The target is RuvA from Herpetosiphon aurantiacus, a subunit of the complex that drives Holliday junction branch migration. The site is a mostly helical surface toward its C-terminal end, where hydrophobic side chains lie among charged ones, many of them acidic. Effects on binding described here, like the structures behind them, are predicted by a model and have not been measured.

Target sequence: MIASVRGVVQLIGQDQVVIDVHGVGLAIAVPRTVLATIGAIGDTAQLYTHLHVREDMLALFGFSSPAQRALFELLLGVSGIGPKVALALLSAATPEELQHAIAREDITMLSKVPGIGKKTAARLVLELKGKFGVATISPQLSTNPGLLALNTELIDILTSLGYSTTEAQAALNALPADAPADTEERLRLALQYFGGV

Starting minibinder, 78 residues long: GRVERARAAYYRALRYALRSRRRFRRFRRRFYAAGGLDPAQQEEFRAYQRKGRRIRRRLMRLMREWHEAQQAEAAANQ

Predicted structure:
């Protein structure tokens, strides 16, 4: 819906910024890492955004890169992780650091984030490690690409079918940890997620 | 039987979707990365989007038909 916002920084809060876009002040919730790099009031800034729509919440979340936004959307797919906790994770670590901690099953590091205890950290590792597919794919011992290449291919296919990047990522996050390293079967499982059967 | 035919129809459509993605991927990269497309290319991109939505609807229908065939066979085997 709203993929990015470019405008003049009007206000810098504790956990949000207001970007003035030609007279419209958009309040955008951001991780602390974004606050550190947004600049000063009056500067022009661009944020990559996620519009979050629920019956009890309408909020715009902003990120310094498409990768940071993509990881936020992945985190929202984890049971028990809402936008506040997902922002806390992205405030504590870069996307690369967080992904590395998940791959190494670093429960201790993850549980230090406000709002995440050891049980939630374990769930995050379990759900994202399997949902990523990268850590569950066999070591790359042949000329064929690993699961990272497979997930990239699946995002391309799902977007070609008219799903958004957000929707495609959610379907990939929902794949079972033991899903085969096969494009055809992983696509079937992703479509099953959308179709509800 | 019905289950086998429904499964075969679903996988044929799935393989068609896999084959058609390369053209859309090429245009998607140009659309998002390279500074846009001229009006004729924009219309071709929209045509690919419409084709993708048609393929999507077909896959969803075939998946439901396969599921329904499986349910009917399970019921008949009781």
């Amino acid at each position: 819906m709203i993929a990015s916002v470019r405008g003049v920084v009007q206000l810098i809060g504790q956990d949000q910024v207001v970007i003035d876009v030609h007279g419209v002040g958009l309040a955008i919730a951001v991780p602390r890492t974004v606050l550190a790099t947004i600049g000063a009031i009056g500067d022009t800034a661009q944020l990559y955004t996620h519009l979050h729509v629920r019956e009890d919440m309408l909020a715009l979340f902003g990120f310094s890169s498409p990768a940071q936004r993509a990881l936020f959307e992945l985190l929202l797919g984890v049971s028990g992780i809402g936008p506040k906790v997902a922002l806390a994770l992205l405030s504590a670590a870069t996307p690369e650091e967080l992904q590395h901690a998940i791959a190494r099953e670093d429960i201790t590091m993850l549980s230090k984030v406000p709002g995440i205890g050891k049980k939630t950290a374990a769930r995050l590792v379990l759900e994202l490690k399997g949902k990523f597919g990268v850590a569950t794919i066999s070591p790359q011992l042949s000329t064929n690409p690993g699961l990272l290449a497979l997930n990239t291919e699946l995002i391309d296919i799902l977007t070609s079918l008219g799903y958004s990047t957000t929707e495609a990522q959610a379907a990939l996050n929902a794949l079972p940890a033991d899903a085969p390293a096969d494009t055809e079967e992983r696509l079937r499982l992703a479509l099953q997620y959308f179709g509800g059967v | 039987g019905r289950v086998e035919r429904a499964r075969a129809a679903y996988y044929r459509a799935l393989r068609y979707a896999l084959r058609s993605r390369r053209r859309f991927r090429r245009f998607r990269r140009r659309f998002y990365a390279a500074g846009g497309l001229d009006p004729a290319q924009q219309e071709e991109f929209r045509a690919y989007q419409r084709k993708g939505r048609r393929i999507r609807r077909r896959l969803m229908r075939l998946m439901r038909e396969w599921h329904e065939a499986q349910q009917a066979e399970a019921a008949a085997n009781q």

The binder has two helices joined by a loop. On its first helix, R15, R21 and R28 form salt bridges with target E184, E153 and D156 respectively. Binder Y10 and Y11 lie against target R188, while binder L14 and L18 meet target E184 and L187. On the second helix, I55 and R56 rest against target L161 and Y163, and binder M60, M63 and H67 cover the target's stretch from L191 to V197.

The first design, R21E/R56Y, changes an arginine on each helix and is predicted to weaken binding greatly. The binder no longer has a reliable placement. Glutamate at position 21 would put a negative charge where arginine paired with target E153, and tyrosine at 56 would bring a rigid ring up to target Y163. Either could be responsible, and the starting design remains the running best.

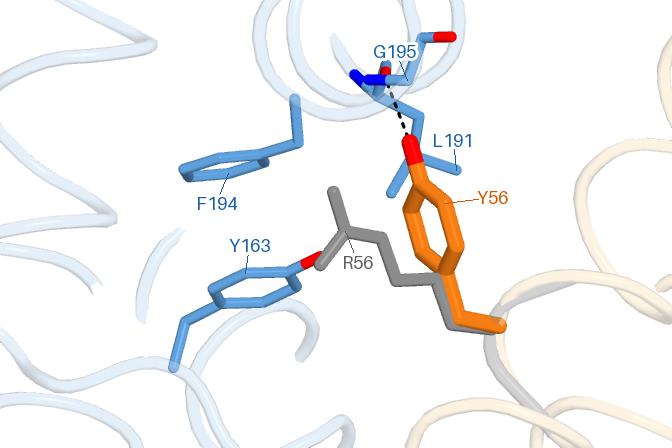
R56Y beside target Y163, L191, F194 and G195, with the old side chain in gray, the new one in orange and target residues in blue. These views use one predicted model apiece and draw its polar contacts as dashes; the description keeps to bonds found in a majority of the models.

L37N, in the binder's loop, is predicted to strengthen binding and becomes the running best. Neither side chain makes a lasting contact with the target. The binder shifts, bringing its R21 against target D156 while its L18 leaves target L187. Asparagine may suit an exposed loop better than leucine, but the contacts offer no clear explanation.

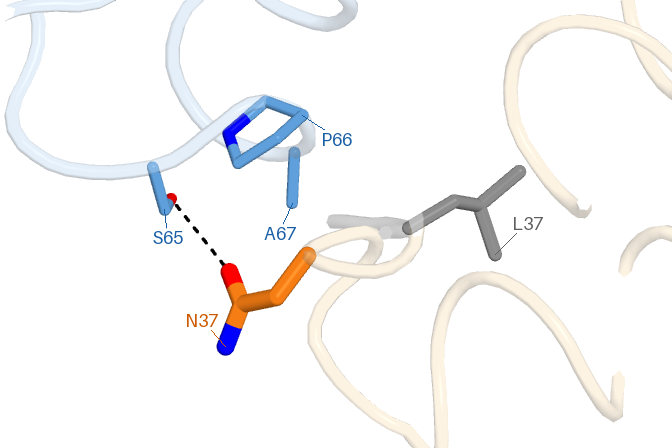
L37N with target S65, P66 and A67.

With Q42L/R56L, both on the second helix, predicted affinity decreases sharply. Binder Q42 has no regular partner in the running best, whereas R56 lies along target L161 and Y163 and hydrogen bonds to the backbone of G162. Leucine cannot make that bond, and the mutant's position on the target is uncertain. R56L is the likelier cause, though it is not tested alone here.

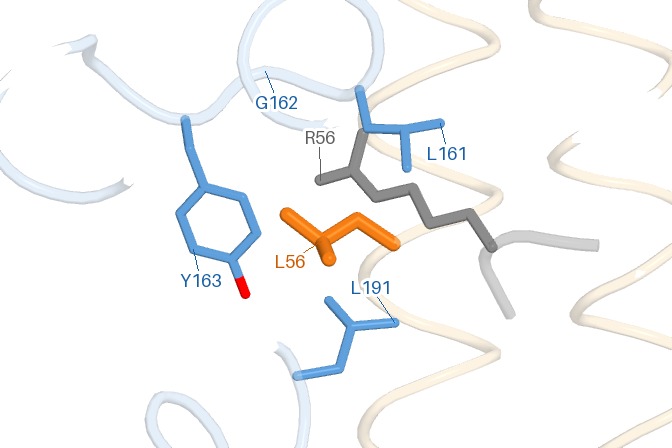
R56L with target L161, G162, Y163 and L191.

R25Y/F45G alters both helices, and predicted binding is much weaker. Position 25 only grazes target D156 before and after, and position 45 has no consistent target contact in either design. The binder nevertheless moves, and its R56 loses target L161. Glycine favors helices poorly and leaves a gap where a ring stood, so the fold may suffer, although the tyrosine could also contribute.

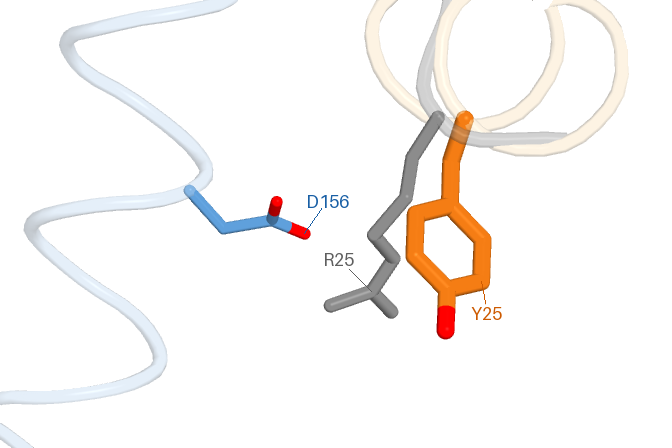
R25Y next to target D156.

R28K, on the first helix, leaves predicted binding about the same and is not carried forward. Lysine keeps the salt bridge to target D156, suggesting that either positive side chain can serve. In the shifted pose, binder F31 and Y32 reach target R123, while binder Y10 comes away from target R188.

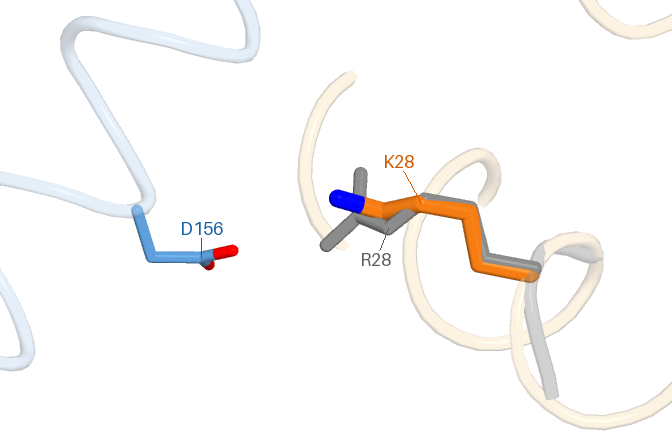
R28K next to target D156.

One position along, R29L has little effect on predicted affinity. Leucine touches target S79, where arginine had no stable partner, and the binder moves so that its R25 pairs with target E127 and D156. Binder Y11 loses its hydrogen bond to target E185. The new salt bridges bring no net advantage, and the running best stands.

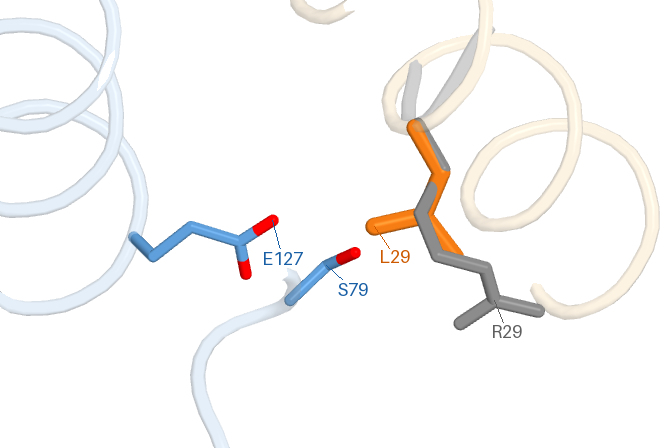
R29L with target S79 and E127.

H67Y, late in the second helix, also leaves the modelled interface about as good as before. Histidine rests against target V197, which the larger tyrosine only brushes. The binder's loop picks up hydrogen bonds to target Q14 and R32 as binder R56 parts from target L161. These changes may offset one another, and the mutation is not kept.

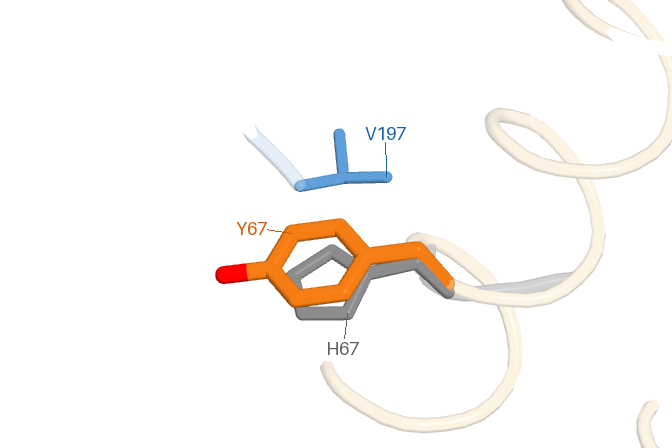
H67Y beside target V197.

R29W/M60L, with a mutation on each helix, is predicted to boost binding and becomes the running best. Unlike the arginine it replaces, tryptophan spreads across target A92, A93, E97 and M109 in a shifted pose. At position 60, methionine's contact with target F194 gives way to leucine's glancing contacts with target Y163, L191 and G195. Burial of the large ring is a tempting explanation, but the less flexible leucine could instead help seat the second helix. This design cannot separate them.

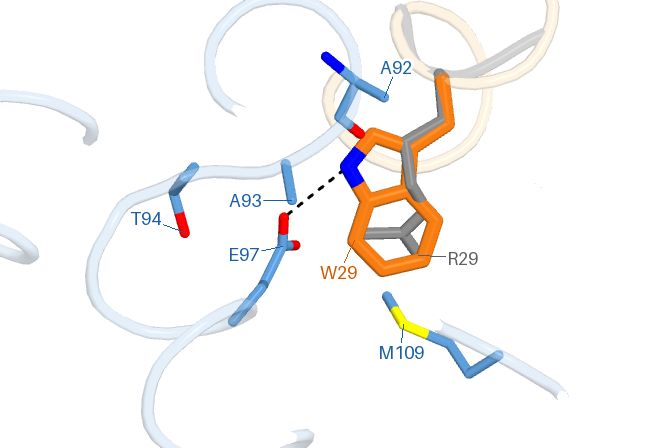
R29W with target A92, A93, T94, E97 and M109.

After W29I, predicted binding is essentially unchanged. Isoleucine holds none of the tryptophan's target contacts, and the binder shifts so that its Y32 hydrogen bonds to target R32 and L35. Either these bonds compensate or the ring's contacts matter less than they appear to. The running best retains W29.

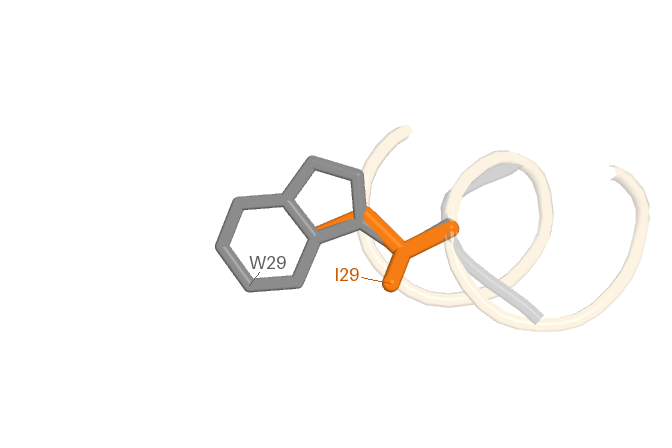
W29I, with no target residue near enough to be drawn.

M63Q, on the second helix, is predicted to strengthen binding slightly and is carried forward. Methionine lies against target R188, L191, Q192 and V197. Glutamine stays against Q192 and V197 and adds hydrogen bonds to the backbone of L191 and Q192. An amide of similar length plausibly suits a spot where target backbone is within reach. Binder Y11 also gains hydrogen bonds to target E185 and R188, which may share in the small benefit.

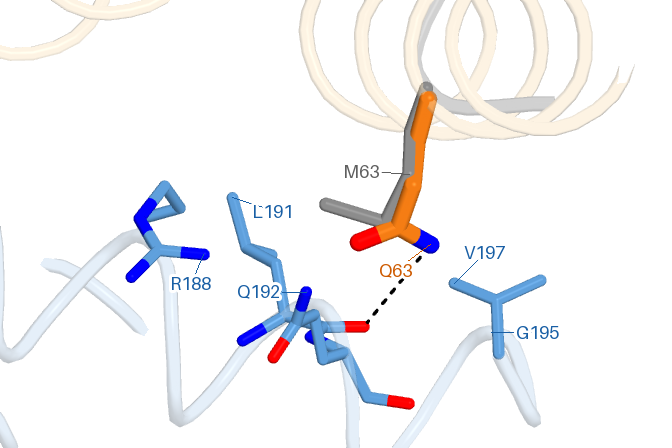
M63Q among target R188, L191, Q192, G195 and V197.

W29K makes no appreciable difference to predicted affinity and is not adopted. In the current running best, tryptophan already lacks a persistent target contact, and lysine finds none either. With aromatic, aliphatic and charged residues faring alike, position 29 seems to contribute little. That points toward M60L as the source of the earlier gain, without establishing it.

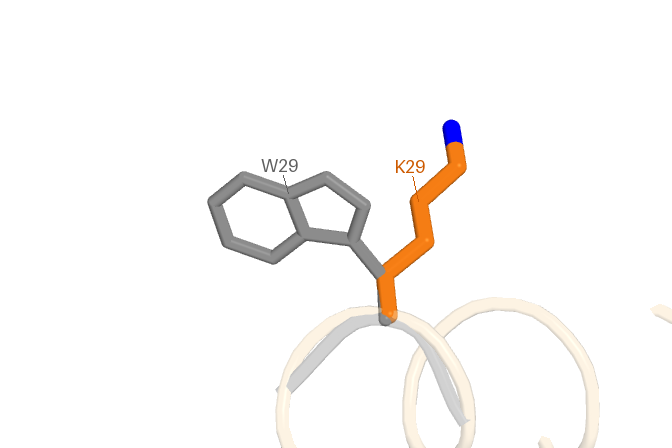
W29K, with no target residue within drawing distance.

When Y11R is introduced on the first helix, the modelled interface deteriorates. Tyrosine lies against target E184 and R188 and hydrogen bonds to E185 and R188. Arginine trades all this for a salt bridge to target E184, while binder R15 loses its own bridge to that residue as the pose shifts. A neutral ring with a hydroxyl probably suits this patch of mixed charge better than another cation does.

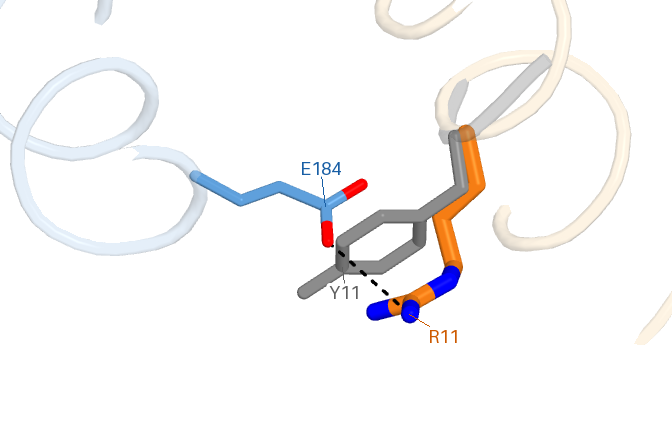
Y11R beside target E184.

S20T/R21Y/R25K changes the middle of the first helix, and predicted affinity increases, giving a new running best. Binder R21 had formed salt bridges with target E153 and D156. Tyrosine instead hydrogen bonds to D156 while keeping close contact with it and with I157. Position 20 has no regular target partner either way, and position 25 remains marginal. The binder also shifts, bringing its L14 against target R188. A ring with a polar tip may fit the adjoining hydrophobic and acidic residues well, but the gain belongs to the three mutations together.

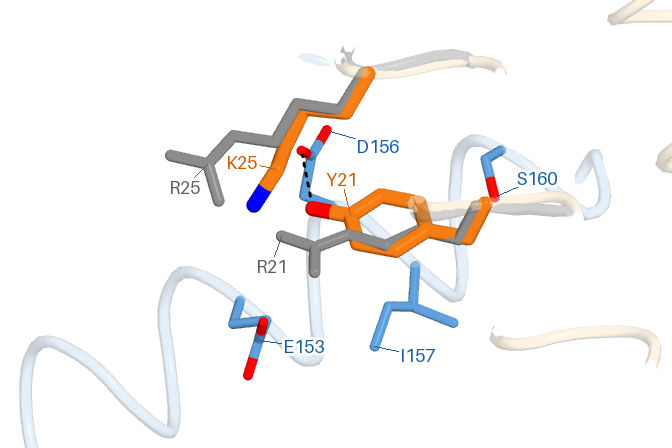
R21Y and R25K with target E153, D156, I157 and S160.

Y21Q is predicted to diminish binding. Glutamine preserves the hydrogen bond to target D156 and touches I157 and S160, but no longer lies against D156 as the ring did. The binder moves, and its Y11 and L14 lose their packing against target R188. The hydrogen bond alone thus seems insufficient, and the bulk of the tyrosine may help position the whole helix. Y21 stays.

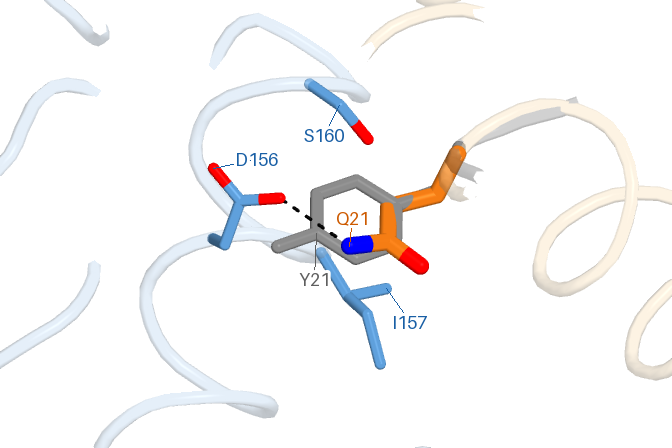
Y21Q with target D156, I157 and S160.

With R56Y alone, on the second helix, predicted binding is far weaker. Tyrosine hydrogen bonds to target Y163 and contacts Y163 and L191, but gives up arginine's contact with L161 and its bond to the G162 backbone. Binder Q63 also loses its bond to target L191 in the altered pose. This isolates a cost at position 56 and agrees with both earlier designs that replaced it. Arginine's long, flexible chain and hydrogen-donating tip appear to fit this target loop in a way that tyrosine, and probably leucine, cannot.

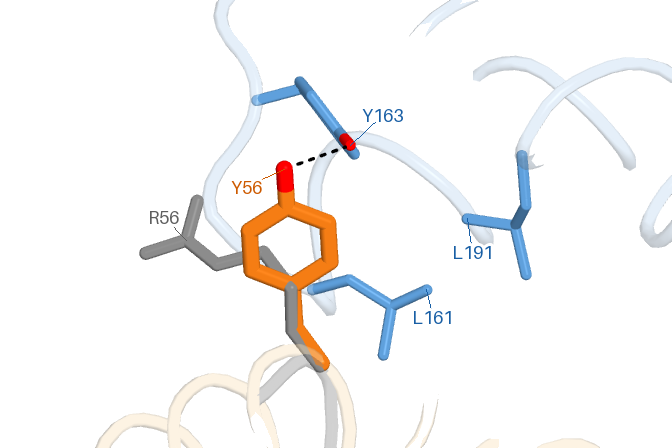
R56Y with target L161, Y163 and L191.

L18A/R28A/F45V shortens side chains on both helices, and the modelled interface deteriorates severely. At position 18, alanine still touches target E184 but no longer reaches L187. At 28, it removes a positive charge near target K131, but also the salt bridge to D156. Binder F45, which now rests against target L126 in the running best, loses that contact as valine. Lost hydrophobic contact and charge pairing probably outweigh any relief of repulsion, though each mutation's share is unknown.

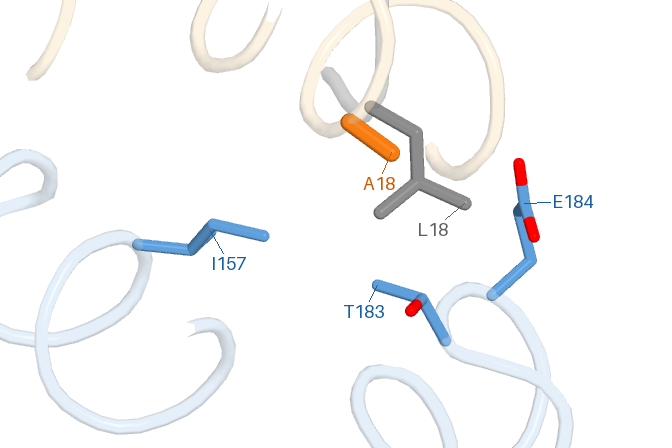
L18A with target I157, T183 and E184.

G35Q, in the loop, leaves predicted binding much as it was and is not retained. The glycine backbone hydrogen bonds to target S79 and R123, whereas glutamine contacts target P114. Binder L18 regains target I157, and binder R56 loses target L161. The loop seems able to exchange one set of contacts for another at little cost.

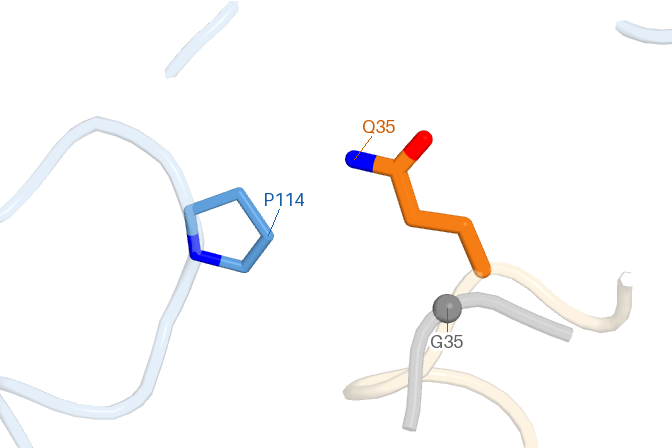
G35Q beside target P114.

The best design overall carries S20T/R21Y/R25K/R29W/L37N/M60L/M63Q. Its predicted binding is far stronger than that of the starting design, and its interface is modelled with confidence.

Final sequence: GRVERARAAYYRALRYALRTYRRFKRFRWRFYAAGGNDPAQQEEFRAYQRKGRRIRRRLLRLQREWHEAQQAEAAANQ

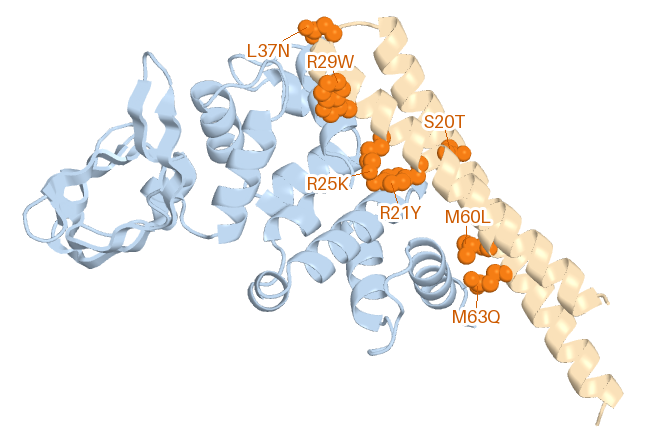
The whole final complex, with the target in pale blue, the binder in pale orange and side chains that differ from the start as orange spheres.

Against this target, the predictions favor side chains that combine close packing with a hydrogen bond. The clearest case is binder R56, at target L161, G162 and Y163. Tyrosine is favored over arginine at binder position 11, facing target E184, E185 and R188, and over glutamine at 21, facing target D156 and I157. Glutamine at 63 adds a slight predicted benefit near the target's L191 backbone. The best model also keeps binder L14 and L18 against target L187, and a positive residue at 28, where lysine serves about as well, opposite target D156. Binder N37 is favored, and L60 is worth keeping on less direct evidence. Positions 29, 35 and 67 tolerate the substitutions tried.

The predictions argue against replacing R56 or the tyrosines at 11 and 21. More tentatively, since these mutations came with others, they disfavor an acidic residue at 21, removal of the charge at 28, and smaller side chains at 18 and 45. A new salt bridge or peripheral contact is not by itself a sign of stronger predicted binding, particularly when existing contacts loosen as it forms.